# Substitutions in a minibinder against a VanZ family protein

The target is a VanZ family protein from *Caldicellulosiruptor*.

Target sequence: MNSNIKLYIRWALVFLWMAVIFYFSSQEGIISHQKSFSVAVLCERIVEFFAGKDIITNANRKNFEFFVRKLAHVTEYFVLCMLFYRAFLAGGNDYRKSAAKSFIFSFLYAVTDEIHQIFVAGRGPSPVDVGVDTIGMLLYLLPRILKEKIKKRAG

Starting binder sequence: SAFLFIFFATWAYIIYEWGQVAKLIKLEKEEEKNGGDEEAKEIAKKILEASEVDPDAIVVDTIVDYLADFIDGKDSSN

Predicted starting complex, target first:
């Protein structure tokens, strides 16, 4: 198997996921709301199962759905950062360079996506969304850095 | 849908991994407090061994290998 083709496939996955993020950003109206609603219903069942009571009421449902939408943003950029990181590692970078590059490119993409929203009808840029996206990036990268530091200390 | 699967799989992974981070932090505090207790060393060894497993790498590599084999198999079938 040609190792170069596997590297190209890794980068294809990165760009495919970037296109998915762009698609959802372009469809912020009814389609985004429908997906947030379906995810929110499943999240509500999980939360109430572990809590043992009905925590989510009609009074707080809108806030809950807003929160689930932010979790979807975290998911998008967690996955993007993961795909970048694994692609850079496969390309020969060490873990520090891979983490730094993955963060930089994911962050730039998040900013680009917010700039794109200026041109999408009915939406404007939101610094909160860039902050949420950054949380997703760090949720992926920080455990990578911690585990590598632990390995160095043990050695 | 595919997004629902990815969403919940991602959050399950986040919860798992940050649980491991919390355990590592607790063990470092116990190791410092106990001054190199043999029990703390055994626990740290187990967590270091677990930290060497990268489930995200396994998932990504499996997808990449599958797609690479699919492309190669399609070419050889012609």

Everything said here about binding, structures included, is inferred by computation and has not been observed in an experiment.

## T to F at position 10, with E to M at position 28

The binder with T to F at position 10 and E to M at position 28 is predicted to bind the target less avidly than the baseline, here the starting design. Both positions lie on the binder's helix 1. F10 touches the same target residues as T10 did, T75 and F78. E28 had formed a salt bridge with the target's R153, whereas M28 only grazes L146 and I150. The lost charge pair may contribute, but the two substitutions are not separated. The baseline is unchanged.

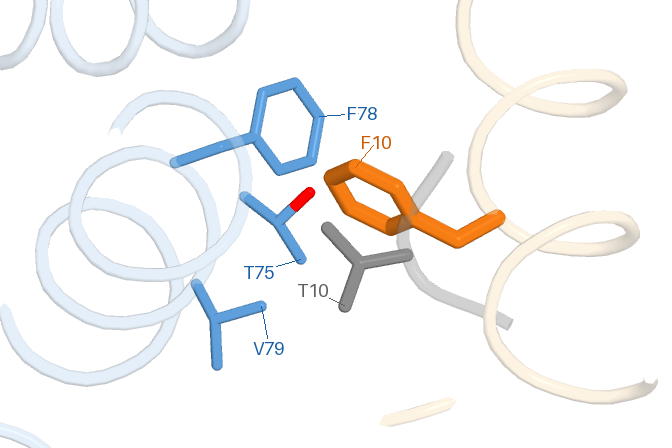
T to F at position 10, with the old side chain in gray, the new one in orange and the target's T75, F78 and V79 in blue. Throughout, dashed lines are the polar contacts of just the one model drawn; some don't hold up in repeat predictions, and the text doesn't count them.

## S to K at position 51

The S to K variant at position 51 is predicted to engage the target less strongly than the baseline does. S51, on helix 2 of the binder, rests against the target's K147; K51 finds no lasting partner, and neighboring E52 lets go of the target's K151. New contacts elsewhere, including a salt bridge from the binder's D54 to the target's R86, do not rescue the mutant. A likely reason is charge: a lysine here faces a target surface already rich in lysine. S51 stays.

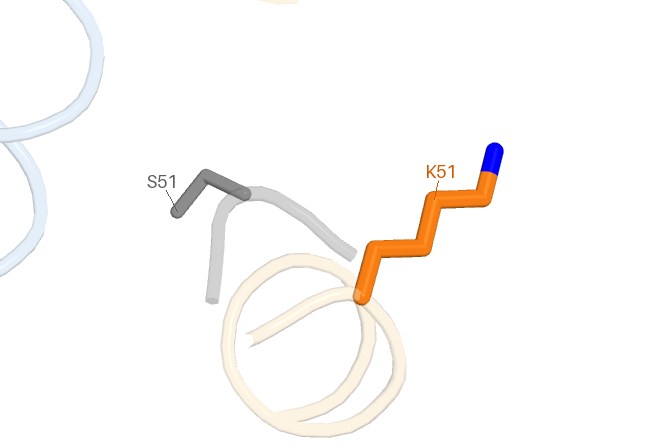
S to K at position 51, with the old binder laid onto the new pose; no target residue is close enough to be drawn.

## F to E at position 3, with A to D at position 57

With F to E at position 3 and A to D at position 57, the binder is predicted to keep its affinity. F3, near the start of helix 1, touches the target's F24, A72 and E76; E3 keeps F24, picks up V39 and loses the other two. On helix 3, A57 already lies against the target's R86, and D57 adds a salt bridge to it. That new charge pair may offset a poorer fit at position 3, though the mutant cannot show this. Neither substitution is carried forward.

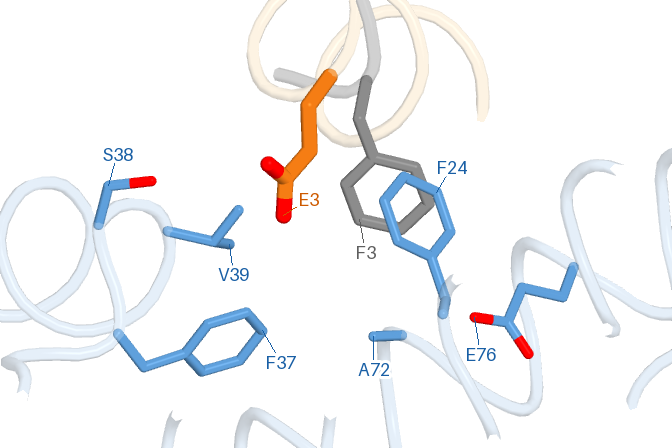
F to E at position 3, with the target's F24, F37, S38, V39, A72 and E76.

## I to L at position 6, with S to D at position 51

Set against the baseline, the variant with I to L at position 6 and S to D at position 51 is predicted to be the inferior binder. L6, on helix 1, still meets the target's W17, as I6 did. D51 even turns the contact with the target's K147 into a salt bridge. Meanwhile the binder's F3 loses A72 and its E52 loses K151. The contacts do not really explain the result, since a salt bridge gained at position 51 would suggest the opposite. The baseline stands.

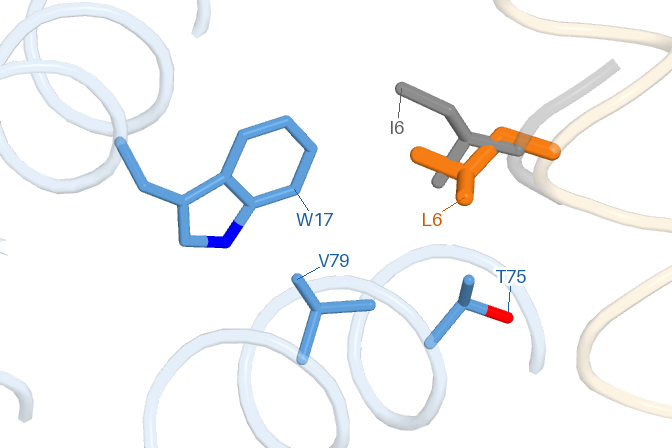
I to L at position 6, with the target's W17, T75 and V79.

## F to Y at position 7, with E to D at position 17

Introducing F to Y at position 7 and E to D at position 17 is predicted to leave the binder's affinity for the target about where it was. Both residues sit on helix 1. F7 lies among the target's V39, C43, L71, A72 and T75; Y7 gives up C43 and T75, but its side chain hydrogen-bonds to the backbone of V68. D17 preserves what E17 had: contact with P143 and salt bridges to R144 and K147. Tyrosine is still aromatic and aspartate still acidic, which probably explains the small effect. The baseline does not move.

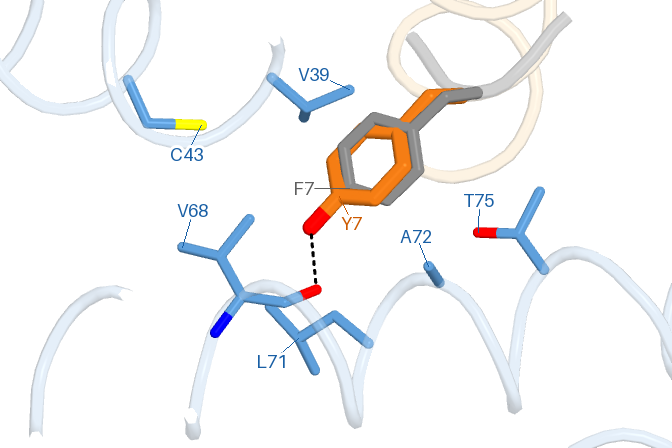
F to Y at position 7, with the target's V39, C43, V68, L71, A72 and T75.

## S to A at position 51, with D to R at position 72

The binder with S to A at position 51 and D to R at position 72 is predicted to bind the target more avidly than the baseline. A51 keeps the helix 2 contact with the target's K147 and adds I150. At the far end of helix 3, D72 touched the target's M1; R72 touches N2 instead, and its positive charge comes close to that of K6, which is hardly ideal. A small nonpolar side chain plausibly suits position 51, but the pair was made together, so the gain cannot be assigned to either. Both substitutions enter the new baseline.

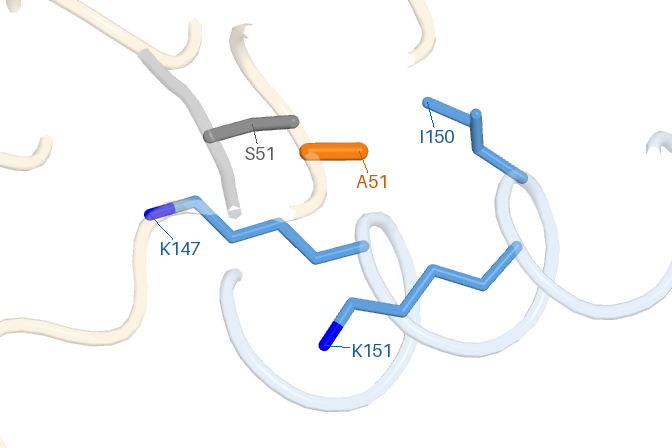
S to A at position 51, with the target's K147, I150 and K151.

## F to G at position 3

The F to G variant at position 3 is predicted to engage the target as strongly as the baseline does. F3 reaches the target's W17, F24, A72 and E76, and G3, with no side chain, reaches nothing steadily. Losing a whole aromatic ring at so little cost suggests that this end of helix 1 adds little to the predicted binding. F3 remains in the baseline.

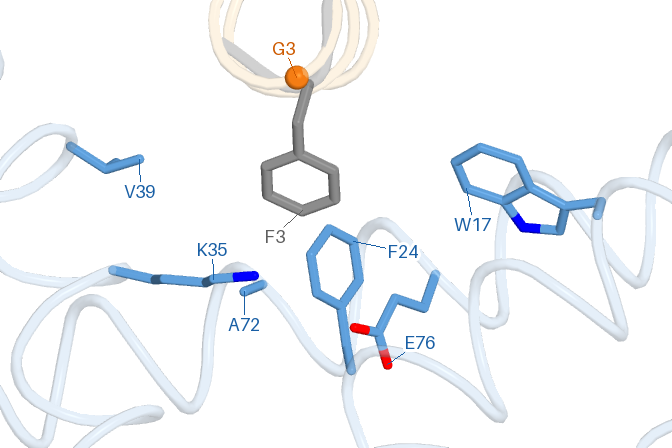
F to G at position 3, with the target's W17, F24, K35, V39, A72 and E76.

## A to V at position 68

The A to V variant at position 68 is predicted to keep its affinity. On helix 3, A68 touches the target's K6, while V68 turns to I9. The binder's I71 loses I5 in the process, and its F7 gains T75. The slightly larger nonpolar side chain seems to trade one modest contact for another. A68 stays.

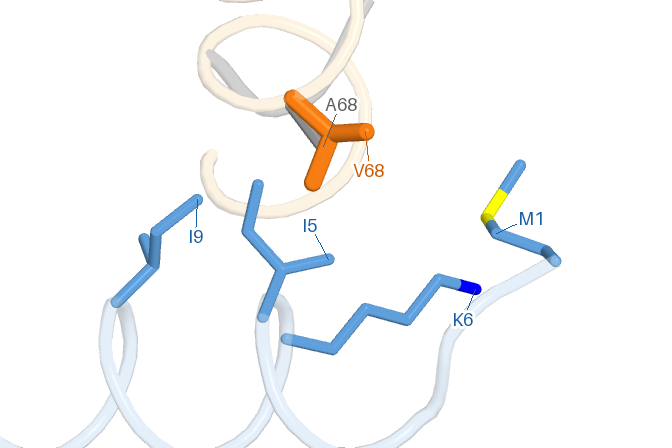
A to V at position 68, with the target's M1, I5, K6 and I9.

## L to P at position 48, with V to L at position 60

Set against the baseline, the variant with L to P at position 48 and V to L at position 60 is predicted to bind less well. P48 holds the helix 2 contact with the target's A154. L60, on helix 3, keeps R86 but exchanges M82 for L83. So the direct contacts change little. Proline tends to disrupt helices, and position 48 lies within one, so strain in the binder itself is a possible cause. Neither substitution is kept.

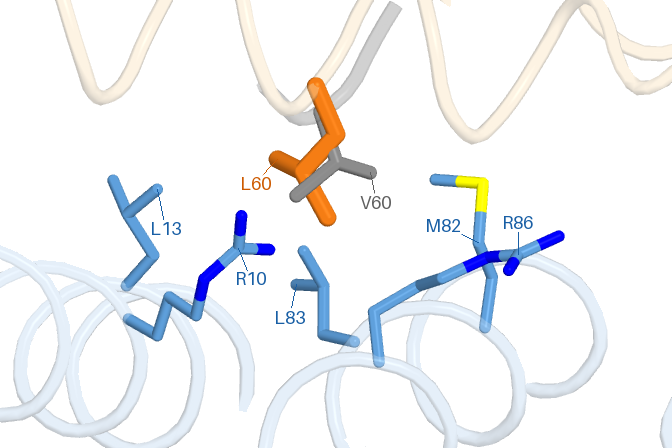
V to L at position 60, with the target's R10, L13, M82, L83 and R86.

## A to F at position 44

Introducing A to F at position 44 is predicted to raise the binder's affinity for the target. A44, near the start of helix 2, has no steady contact; F44 lies against the target's I150 and A154. Around it, the binder's W18 gains L146 and its V21 gains K147, while W11 loses a hydrogen bond to the backbone of L71. The likely reason is that a large nonpolar side chain now covers nonpolar target surface that alanine left open. F44 joins A51 and R72 in the baseline.

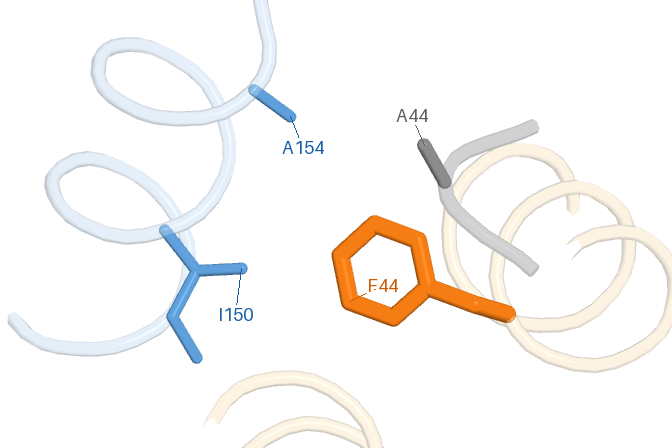
A to F at position 44, with the old binder laid onto the new pose and the target's I150 and A154.

## F to E at position 44, with A to S at position 68

The binder with F to E at position 44 and A to S at position 68 is expected to bind the target less avidly than the baseline. E44 abandons I150 and A154 and comes only marginally near the target's R153. S68 still touches K6, just as A68 does. The binder's W18 also loses L146, although W11 recovers its hydrogen bond to the backbone of L71. Replacing a nonpolar ring with a charged side chain is the more probable cause, though the serine is not excluded. F44 and A68 stay.

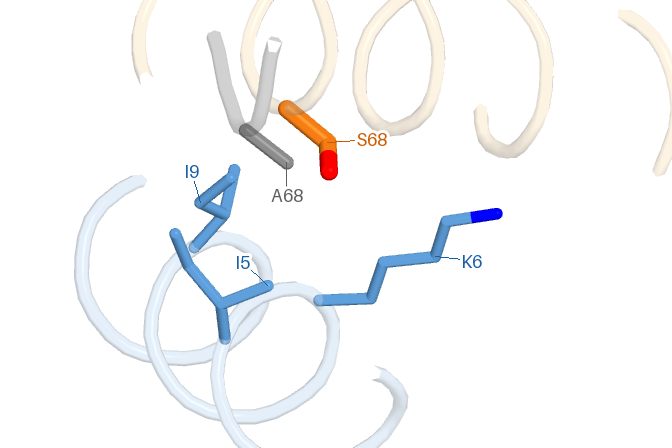
A to S at position 68, with the target's I5, K6 and I9.

## Q to L at position 20

The Q to L variant at position 20 is predicted to engage the target as strongly as the baseline does. This helix 1 residue sits at the margin of the interface: Q20 has only a glancing contact with the target's K147, and so does L20. With so little contact either way, a change of polarity probably has little to act on. Q20 is retained.

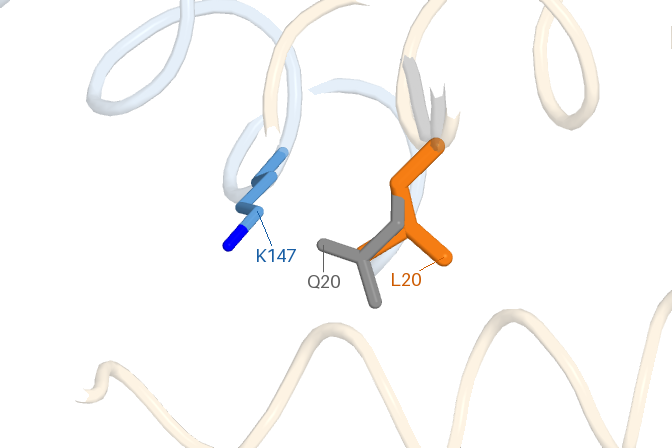
Q to L at position 20, with the target's K147.

## F to G at position 3, with D to G at position 56

With F to G at position 3 and D to G at position 56, the binder is predicted to keep its affinity. G3 again leaves its site empty. On helix 3, D56 forms salt bridges with the target's R86 and R144, hydrogen-bonds to Y140 and touches M82; G56 retains only a faint contact with M82. The binder's D54 also loses its salt bridges to R86 and K147. Its V60, however, now reaches M82, L83 and R86, which may compensate in part. The baseline is unaltered.

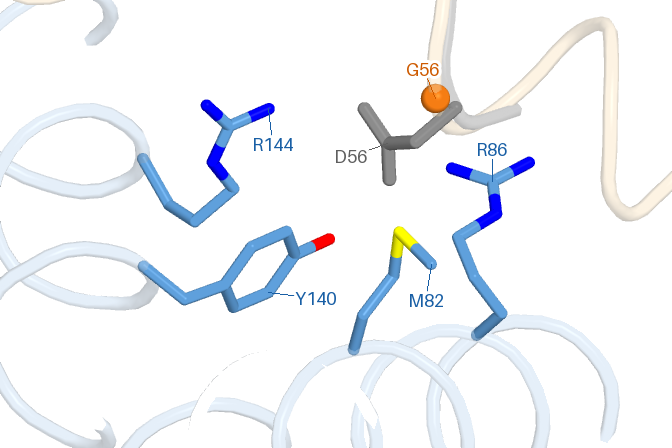
D to G at position 56, with the target's M82, R86, Y140 and R144.

## K to A at position 23, with D to G at position 56

Set against the baseline, the variant with K to A at position 23 and D to G at position 56 is predicted to be indistinguishable in binding. Neither K23 nor A23, on helix 1, has a steady target contact. G56 gives up the same charged and polar contacts as in the previous mutant, and V60 again moves onto M82 and L83. Here too, nonpolar contact by V60 may make up for lost charge pairs. Neither substitution is adopted.

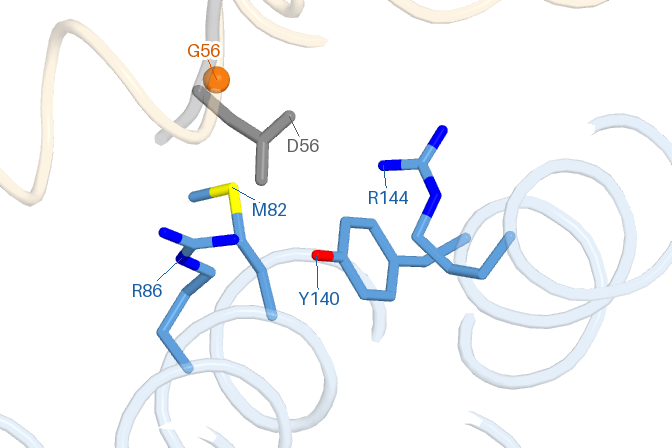
D to G at position 56, in the variant that also carries K to A at position 23, with the target's M82, R86, Y140 and R144.

## V to W at position 21

Introducing V to W at position 21 is predicted to lower the binder's affinity for the target by a large margin. On helix 1, W21 keeps all of V21's partners, the target's P143, L146 and K147, and adds I150. But the binder's F44 loses both I150 and A154, and its W18 loses L146. The probable reason is size: the tryptophan seems to take space that F44 had used. V21 stays.

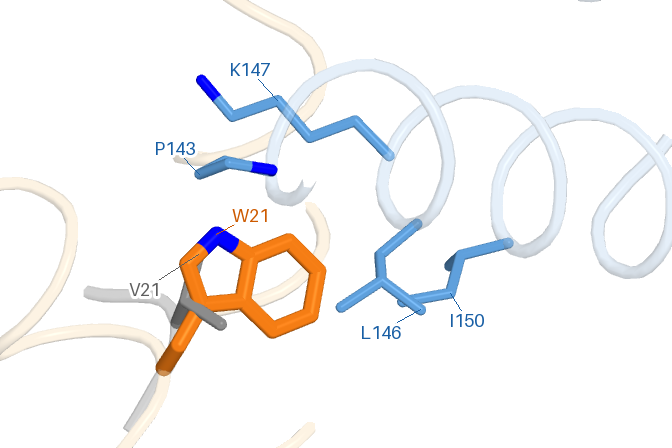
V to W at position 21, with the target's P143, L146, K147 and I150.

## D to L at position 56

The binder with D to L at position 56 is predicted to bind the target about as avidly as the baseline. L56 gives up the salt bridges to R86 and R144 and the hydrogen bond to Y140, but it still touches M82 and Y140 and adds F78. The binder's D61 picks up a salt bridge to R86. Nonpolar contact plausibly replaces what the charge had supplied. D56 remains.

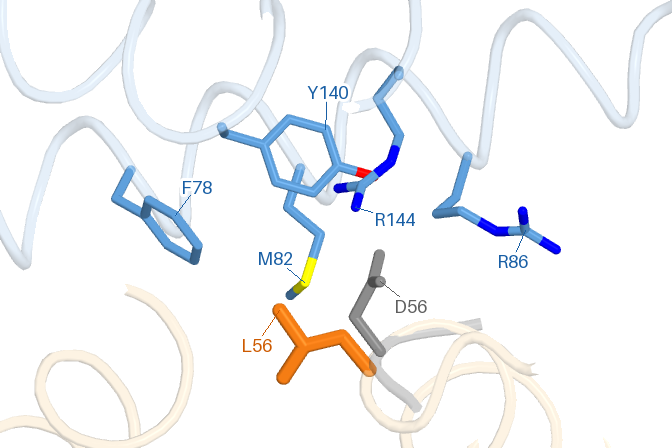
D to L at position 56, with the target's F78, M82, R86, Y140 and R144.

## F to G at position 3, on the F44 baseline

The F to G variant at position 3 is again predicted to engage the target as strongly as the baseline does. In this background F3 touches the target's F24, K35, V39, A72 and E76; G3 touches none of them steadily, and the binder's F7 loses T75. The ring's contacts seem to be worth little here, as they were before F44 was present. F3 is kept.

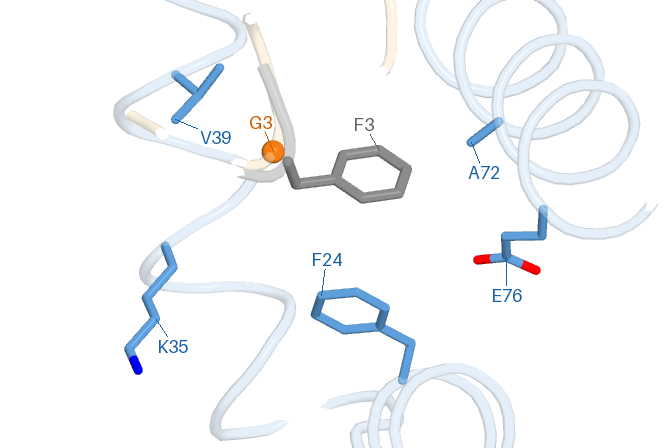
F to G at position 3 in the F44 background, with the target's F24, K35, V39, A72 and E76.

## The final design

The best design is the baseline carrying S to A at position 51, D to R at position 72 and A to F at position 44. It is predicted to bind far better than the starting design.

Final binder sequence: SAFLFIFFATWAYIIYEWGQVAKLIKLEKEEEKNGGDEEAKEIFKKILEAAEVDPDAIVVDTIVDYLADFIRGKDSSN

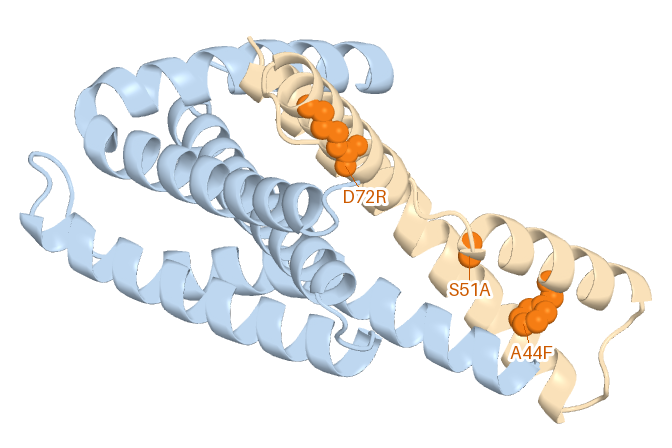
The whole final complex, with the target in pale blue, the binder in pale orange and the side chains that differ from the start as orange spheres.

## What this target wants from a binder

The predictions favor a nonpolar helix 1 lying along the target's helices, with F7, F8, W11, I14 and W18 making much of the contact. Of these, only F7 was varied, and tyrosine was tolerated there alongside a second substitution.

The clearest lesson is at position 44, where a large nonpolar side chain is favored over alanine against I150 and A154; glutamate there fared worse, though in company with another change. Position 21 should stay modest in size, since tryptophan is predicted to cost a great deal. At position 51, alanine appears in the improved design, while lysine alone is unfavorable beside the target's lysines. Aspartate also did poorly there, but paired with another substitution.

Acidic residues such as E17, E28, D61 and D65 match the target's basic side chains, yet a salt bridge is no guarantee of gain: D56 can become leucine with little predicted loss. Positions 3 and 20 also look permissive. Proline at position 48 is best avoided, with the caution that it was never tried alone.